The target was a RelE/StbE family mRNA interferase toxin from a type II toxin-antitoxin system of Candidatus Methanofastidiosa.

Target sequence: MYQIDIPSSCKKDIKNADTESKKRLKKVITFLMDDPYNGKPLRYELKGIWSIRVGKYRLTYEIIDNIVRLRSFRLRKKVYDMKY

Starting nanobody (numbered sequentially, not by an antibody scheme): QVQLQESGGGLVQAGGSLRLSCAASGRTSDIAVMGWFRQAPGKEREFVAAITWSGKSTKYVDSVKGRFTISRDNSKNTVYLEMNSLKPEDTAVYYCGARVVDLRRFTRPELYDYWGQGTQVTVSS

A model of the two together, with the target as the first chain:
Amino acid sequence: MYQIDIPSSCKKDIKNADTESKKRLKKVITFLMDDPYNGKPLRYELKGIWSIRVGKYRLTYEIIDNIVRLRSFRLRKKVYDMKY
Amino acid sequence: QVQLQESGGGLVQAGGSLRLSCAASGRTSDIAVMGWFRQAPGKEREFVAAITWSGKSTKYVDSVKGRFTISRDNSKNTVYLEMNSLKPEDTAVYYCGARVVDLRRFTRPELYDYWGQGTQVTVSS
């Protein structure tokens, strides 16, 4: 089981999020503690960083040995959204 | 918030086919995964199939592999479950679920944020 490390900058991101998004993130963290490789690995200059969509937010993190270090939890840019 | 509406359920003889639909409305741009679950009387809700919103990844429970196909219409916010070679054991209320988290663990119902009201599928022998 992995340990979670939440640096102060990411704690600020989380505090600024709405209540529902915080609840979703807590569930996501539980699953990352079990297997952090269920996220999406980023490429090129962001190699080694992982990403998960959480509603209108994006969580980024690193995996360092048995530690999952959260990096950011910020709103997704809407330019990614295709027509729906 | 997202609203889901299932349709296409009914009564069918064993060996027959049905096609379930799940139409999504509301803030559908947040959807990452759509899934089908089913619940027989006295049993817990079980995973049936899921598809990523991109359509690139699917997952099925072993008991339906080769018989059921999940698909997505990219021009509509609709997901389908084509059910062939139906068995009495497939009798259940089928629920469509949607989640806004793109984790690859598709089978966990607690990760699904929105649910439809369900559609009954009954397979007679």

The structures and binding effects below were all computed, and none was tested experimentally.

Re: V100L on this nanobody, the first step gave tighter predicted binding. Both side chains at this CDR3 position lay against target R24 and G55, with a backbone hydrogen bond to G55. With leucine, binder V101 also reached target R24, though binder Y114 lost its hydrogen bond to that arginine. The longer hydrophobic side chain probably fitted the space better. This variant became the baseline.

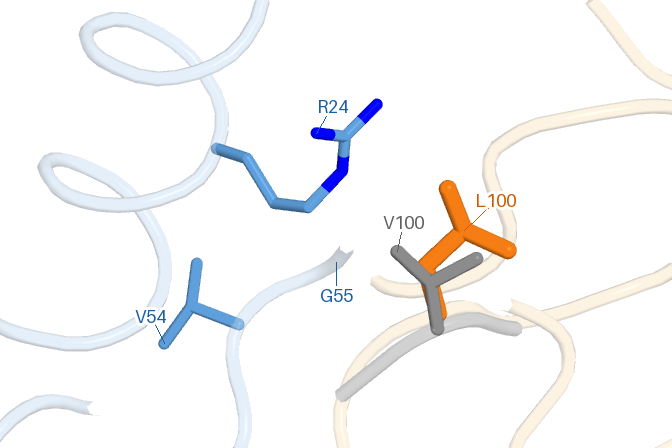
V100L near target R24, V54 and G55, with the old side chain gray, the new one orange and target residues blue. In every panel, a dashed line is a polar contact in that particular model; a bond that most other predictions lack is treated as absent in the text.

The D30W variant showed far poorer predicted binding. In CDR1, D30 had made a salt bridge with target R76, touched G55 and hydrogen-bonded to R53 through its backbone. The tryptophan variant could not be placed reliably on the target. Losing the negative charge was a likely cause, perhaps compounded by bulk.

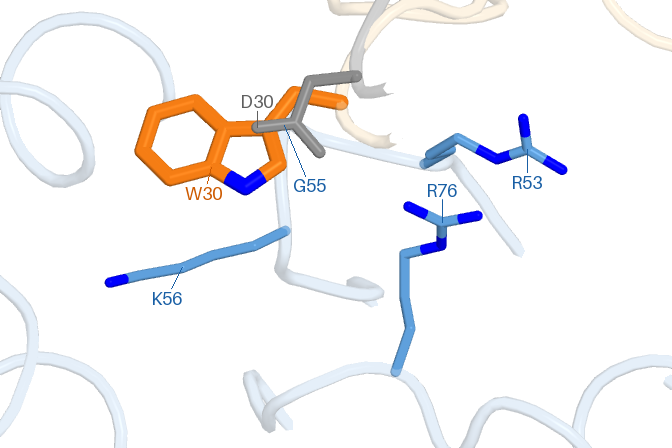
D30W with target R53, G55, K56 and R76.

For the A32S variant, the computed strength of binding persisted. Alanine and serine at this CDR1 position both just grazed target R53, so the hydroxyl seemed to add nothing. Binder D30 and I31 lost their backbone hydrogen bonds to R53 without an evident cost. The baseline kept alanine.

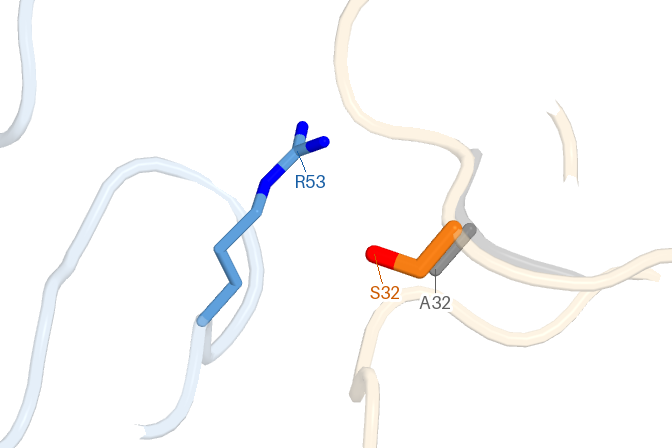
A32S beside target R53.

For modeled binding to the target, R104S was roughly neutral. The CDR3 arginine had only brushed target Y37 and N38, while serine formed a hydrogen bond to N38. The long side chain was apparently dispensable, but the new bond brought no clear gain, and serine was not carried forward.

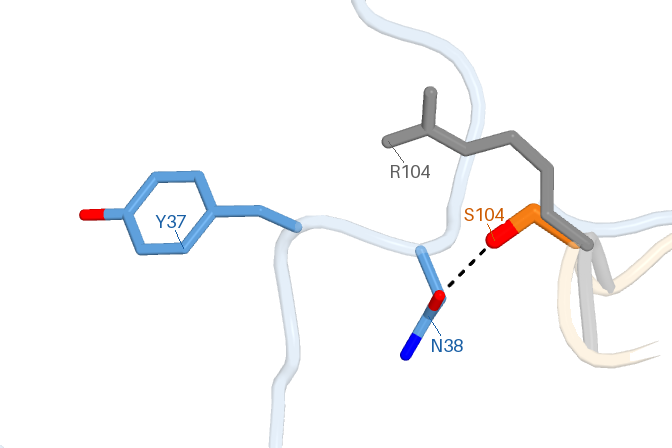
R104S with target Y37 and N38.

Re: I31E with E110N, the nanobody was predicted to bind much more loosely. Binder I31 in CDR1 and E110 in CDR3 had made backbone hydrogen bonds to target R53 and K27, respectively, and E110 had also touched target F31. The pair gave no dependable model of the complex, and neither substitution could be blamed individually.

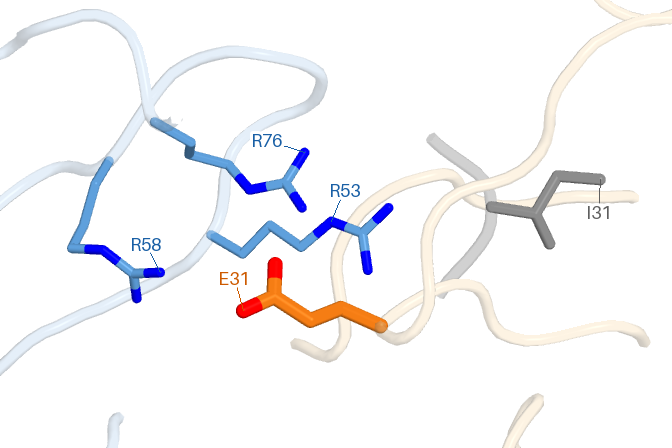
I31E, laid onto the earlier design's pose, with target R53, R58 and R76.

The D30R variant showed much weaker computed binding, and its position on the target was uncertain. It put a positive charge where aspartate had paired with target R76, close to R53 and K56. Repulsion was plausible, although the neutral tryptophan's poor result suggested that losing the acid might be enough.

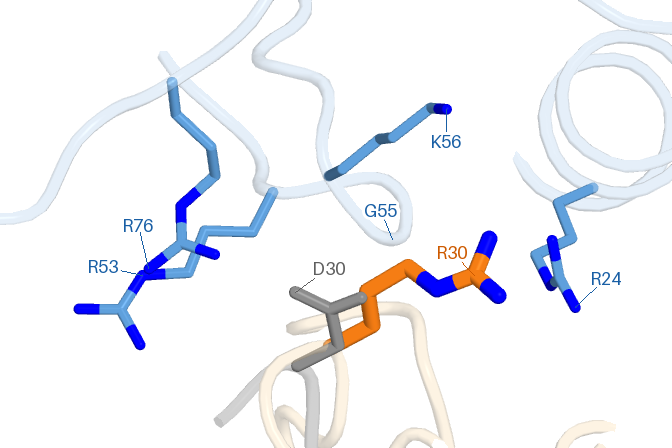
D30R among target R24, R53, G55, K56 and R76.

For the variant with D30S and L103M, the predicted strength of binding shrank sharply, and no reliable bound arrangement emerged. Serine removed the charge that paired with target R76. Methionine replaced a CDR3 leucine nestled against target F31, N38 and I52. The earlier results made position 30 a suspect, but methionine's share remained unknown.

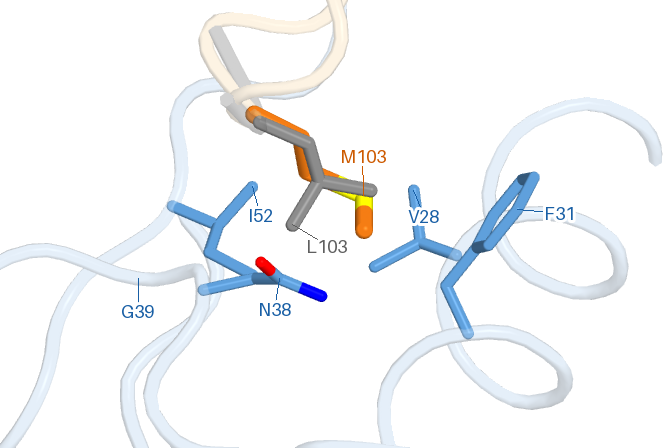
L103M with target V28, F31, N38, G39 and I52.

For predicted binding, S29D together with R104K was beneficial. Position 29 in CDR1 kept its backbone hydrogen bond to target R53, while lysine settled against target N38, which arginine had hardly reached. An extra acid may have suited this basic surface, or lysine may have fitted better, but the step did not separate the two. Both entered the baseline.

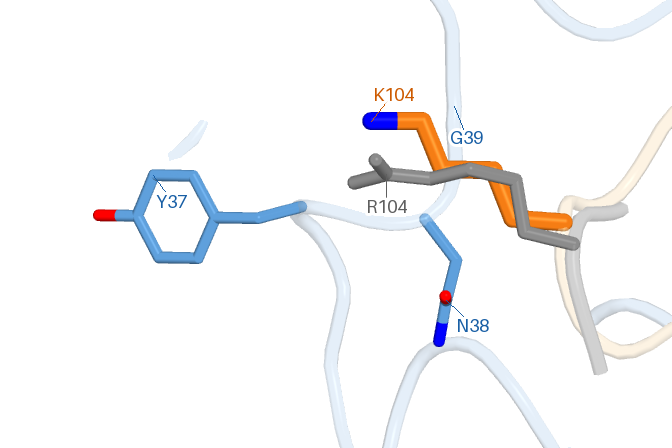
R104K with target Y37, N38 and G39.

Re: D29E with D102A, modeled binding was far looser, with no trustworthy placement. Binder D29 had hydrogen-bonded to target R53 through its backbone. D102 in CDR3 had lain against target I52 and R53 and bonded to the R53 backbone through both its main chain and its side chain. Alanine could not supply that side-chain bond, a plausible cost, though the longer acid at 29 may also have mattered.

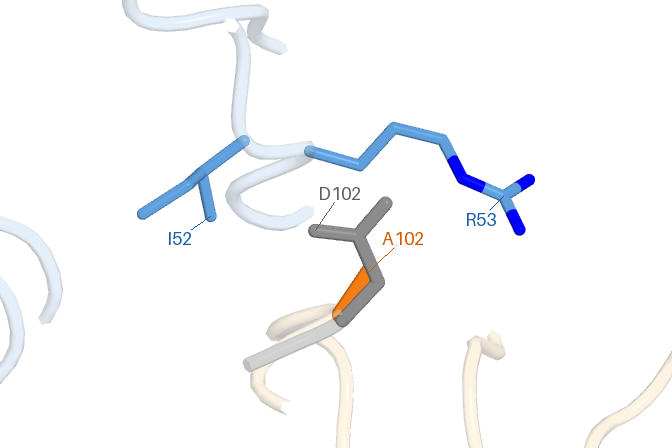
D102A with target I52 and R53.

The V101I variant showed essentially unchanged predicted binding. Valine had touched target R24, V28 and V54. Isoleucine kept R24 and V28 but lost V54, and binder L103 slipped away from target V28. This largely hydrophobic spot seemed to tolerate an extra methyl group without rewarding it, so valine stayed.

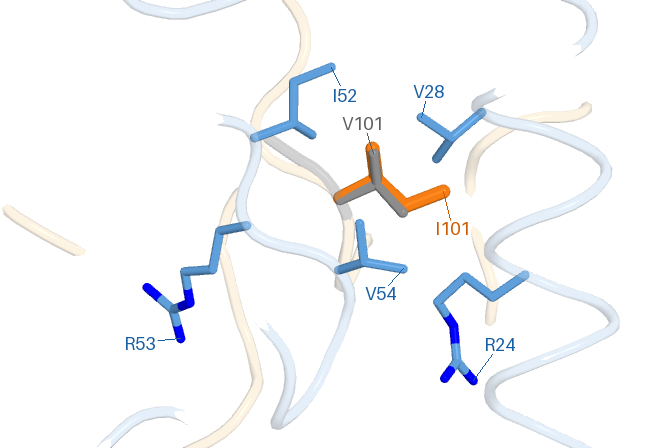
V101I with target R24, V28, I52, R53 and V54.

For the L100N variant, the expected strength of binding fell steeply, and the complex could not be modeled with confidence. Leucine had rested against target R24 and G55. Asparagine is similar in size but polar, so the result suggested that this position needed a hydrophobic surface, presumably against the aliphatic part of the arginine.

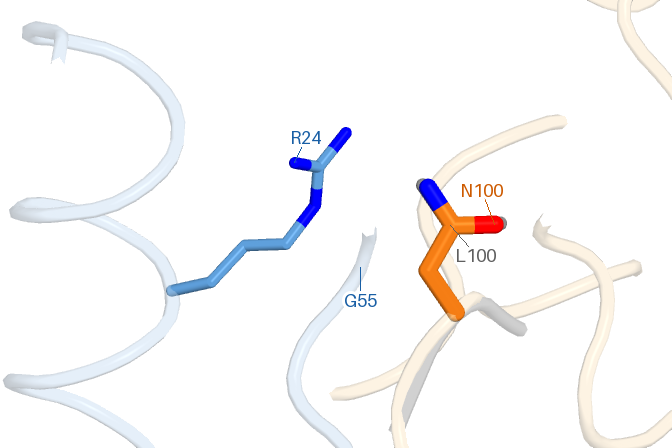
L100N with target R24 and G55.

For computed binding, L100V plus V101F was detrimental. Valine kept the R24 contact and the backbone bond to G55 on the target, but no longer nestled against G55. Phenylalanine touched target K27 and V28, giving up R24 and V54. Binder D30 also lost target G55, K56 and R76, forming a salt bridge with R24 instead. The pair appeared to shift CDR1 as well as CDR3, and it was not kept.

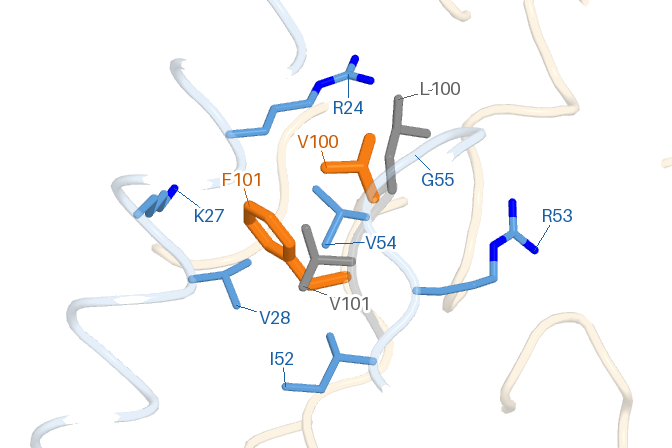
V101F and L100V with target R24, K27, V28, I52, R53, V54 and G55.

Re: D30T, the binder was predicted to hold the target much more loosely. Threonine still touched target G55 and K56, but the salt bridge with R76 and the backbone hydrogen bond to R53 were gone. Since even a small, uncharged replacement fared badly, bulk alone could not explain the losses at this position. The carboxylate was the likelier requirement.

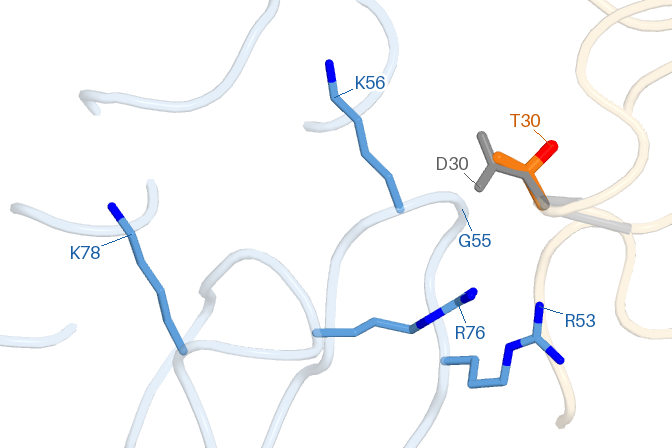
D30T with target R53, G55, K56, R76 and K78.

The D102V variant showed far poorer modeled binding and no convincing bound position. This time the aspartate was replaced on its own. Valine, like alanine earlier, could not make a side-chain hydrogen bond to the backbone of target R53. That supported a role for the aspartate in anchoring CDR3 along the target's strand.

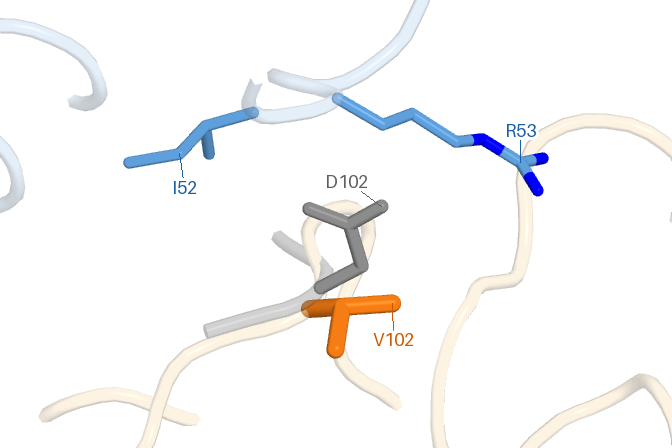
D102V, laid onto the earlier design's pose, with target I52 and R53.

For the R108K variant, the predicted strength of binding held about steady. Both residues at this CDR3 position leaned on target F31. Either long, positively charged side chain seemed adequate against the aromatic ring, and the baseline retained arginine.

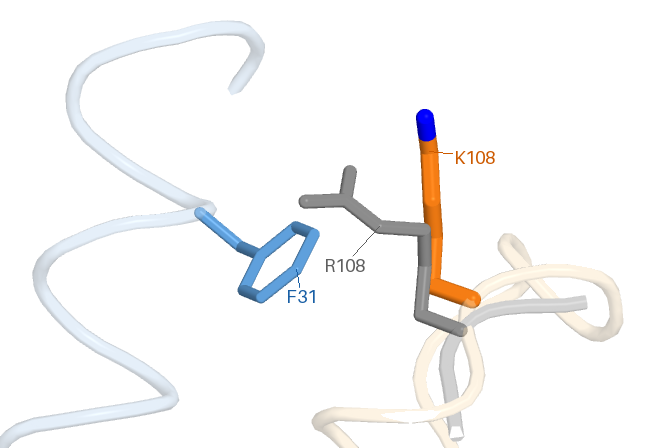
R108K beside target F31.

For predicted binding, L100V alone was detrimental. Valine preserved the position's own contacts with target R24 and G55, but binder D30 lost touch with G55 and binder V101 with R24. This mirrored the first step and suggested that leucine helped seat its neighbors, so it stayed. The reversion could also have accounted for the loss seen when it was paired with V101F.

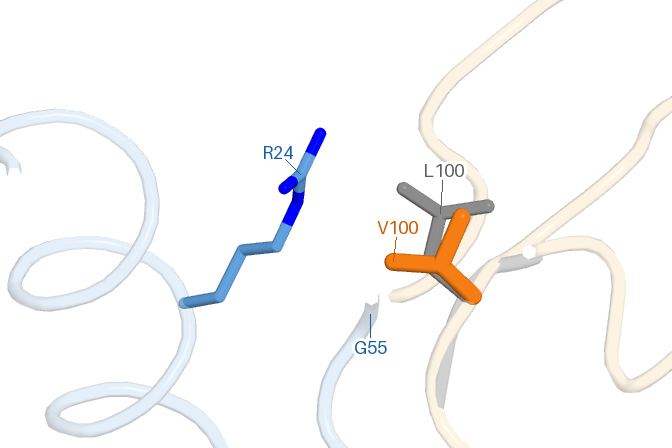
L100V with target R24 and G55.

Re: R105E, the nanobody was predicted to bind far more tightly. The CDR3 arginine had formed a salt bridge with target D34 and touched N38. Glutamate lay against target F31 and hydrogen-bonded to N38 through its backbone. Binder R108 took over the D34 salt bridge, and binder K104 gained hydrogen bonds to target N38 and the backbone of G39.

Some packing was lost, between binder L103 and target V28 and between binder E110 and L111 and target F31. Reversing the charge may have eased repulsion within a positive stretch of the loop, and with the basic target, letting CDR3 settle differently. R105E joined the baseline.

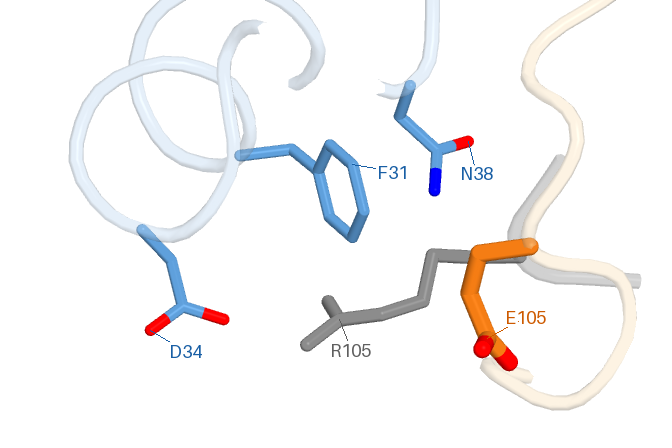
R105E with target F31, D34 and N38.

The variant carrying D30S and K104L showed poorer computed binding. Serine kept the backbone bond to target R53 but lost G55, K56 and the R76 salt bridge. Leucine preserved the interactions with target N38 but could not make lysine's hydrogen bond to the G39 backbone. Either loss could have contributed, and neither substitution was kept.

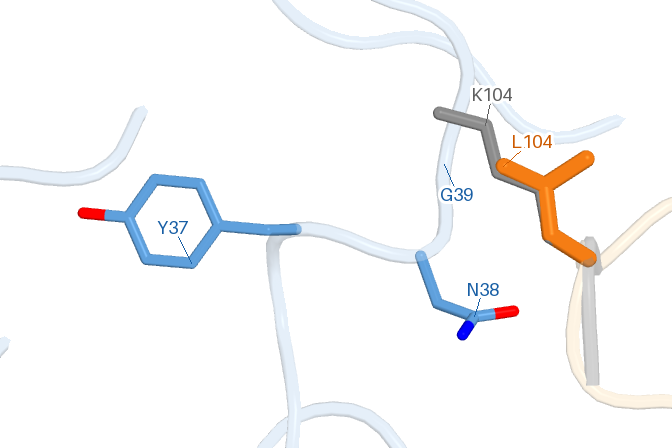
K104L with target Y37, N38 and G39.

For the variant with L100V and K104L, the modeled strength of binding shrank. Valine retained the contacts with target R24 and G55, while leucine at 104 again held target N38 and lacked the G39 bond. Because L100V had already been unfavorable alone, this step did not establish a separate cost for K104L. The baseline stood.

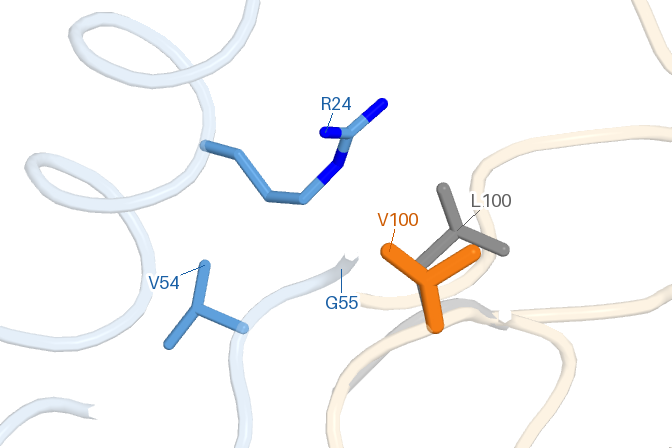
L100V with target R24, V54 and G55.

The best design overall carried S29D, V100L, R104K and R105E. Its predicted binding was far better than the starting nanobody's, and its interface was modeled with confidence.

Final sequence: QVQLQESGGGLVQAGGSLRLSCAASGRTDDIAVMGWFRQAPGKEREFVAAITWSGKSTKYVDSVKGRFTISRDNSKNTVYLEMNSLKPEDTAVYYCGARLVDLKEFTRPELYDYWGQGTQVTVSS

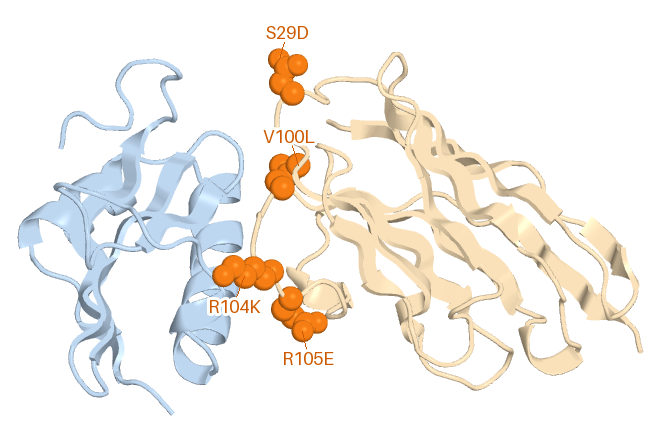
The whole final complex, with the target pale blue, the binder pale orange and side chains that differ from the start as orange spheres.

The predictions favored a binder that gripped the target around R53 and G55 with both CDR1 and CDR3. Binder positions 29 to 31 bonded to target R53 through their backbones, while aspartate at 30 paired with target R76 and aspartate at 102 bonded to the R53 backbone. Every variant that replaced either aspartate fared worse.

Between the target's strand and helices, the models favored aliphatic side chains. Leucine at binder 100 did better than valine against target R24 and G55, and valine or isoleucine served at 101 against target V28. Leucine at 103 covered target F31 and I52, though it was never varied alone.

Near target D34 and N38, the predictions strongly preferred glutamate to arginine at binder 105, with R108 supplying the salt bridge to D34. Lysine at 104 reached target G39, but its individual benefit, like that of aspartate at 29, remained unresolved. Binder D113 paired with target R24 and was never substituted.

The main things to avoid, by these predictions, were losing the aspartate at binder 30 or 102 and putting a polar or smaller residue at 100. Extra negative charge was no general remedy either, since the variant containing I31E did badly.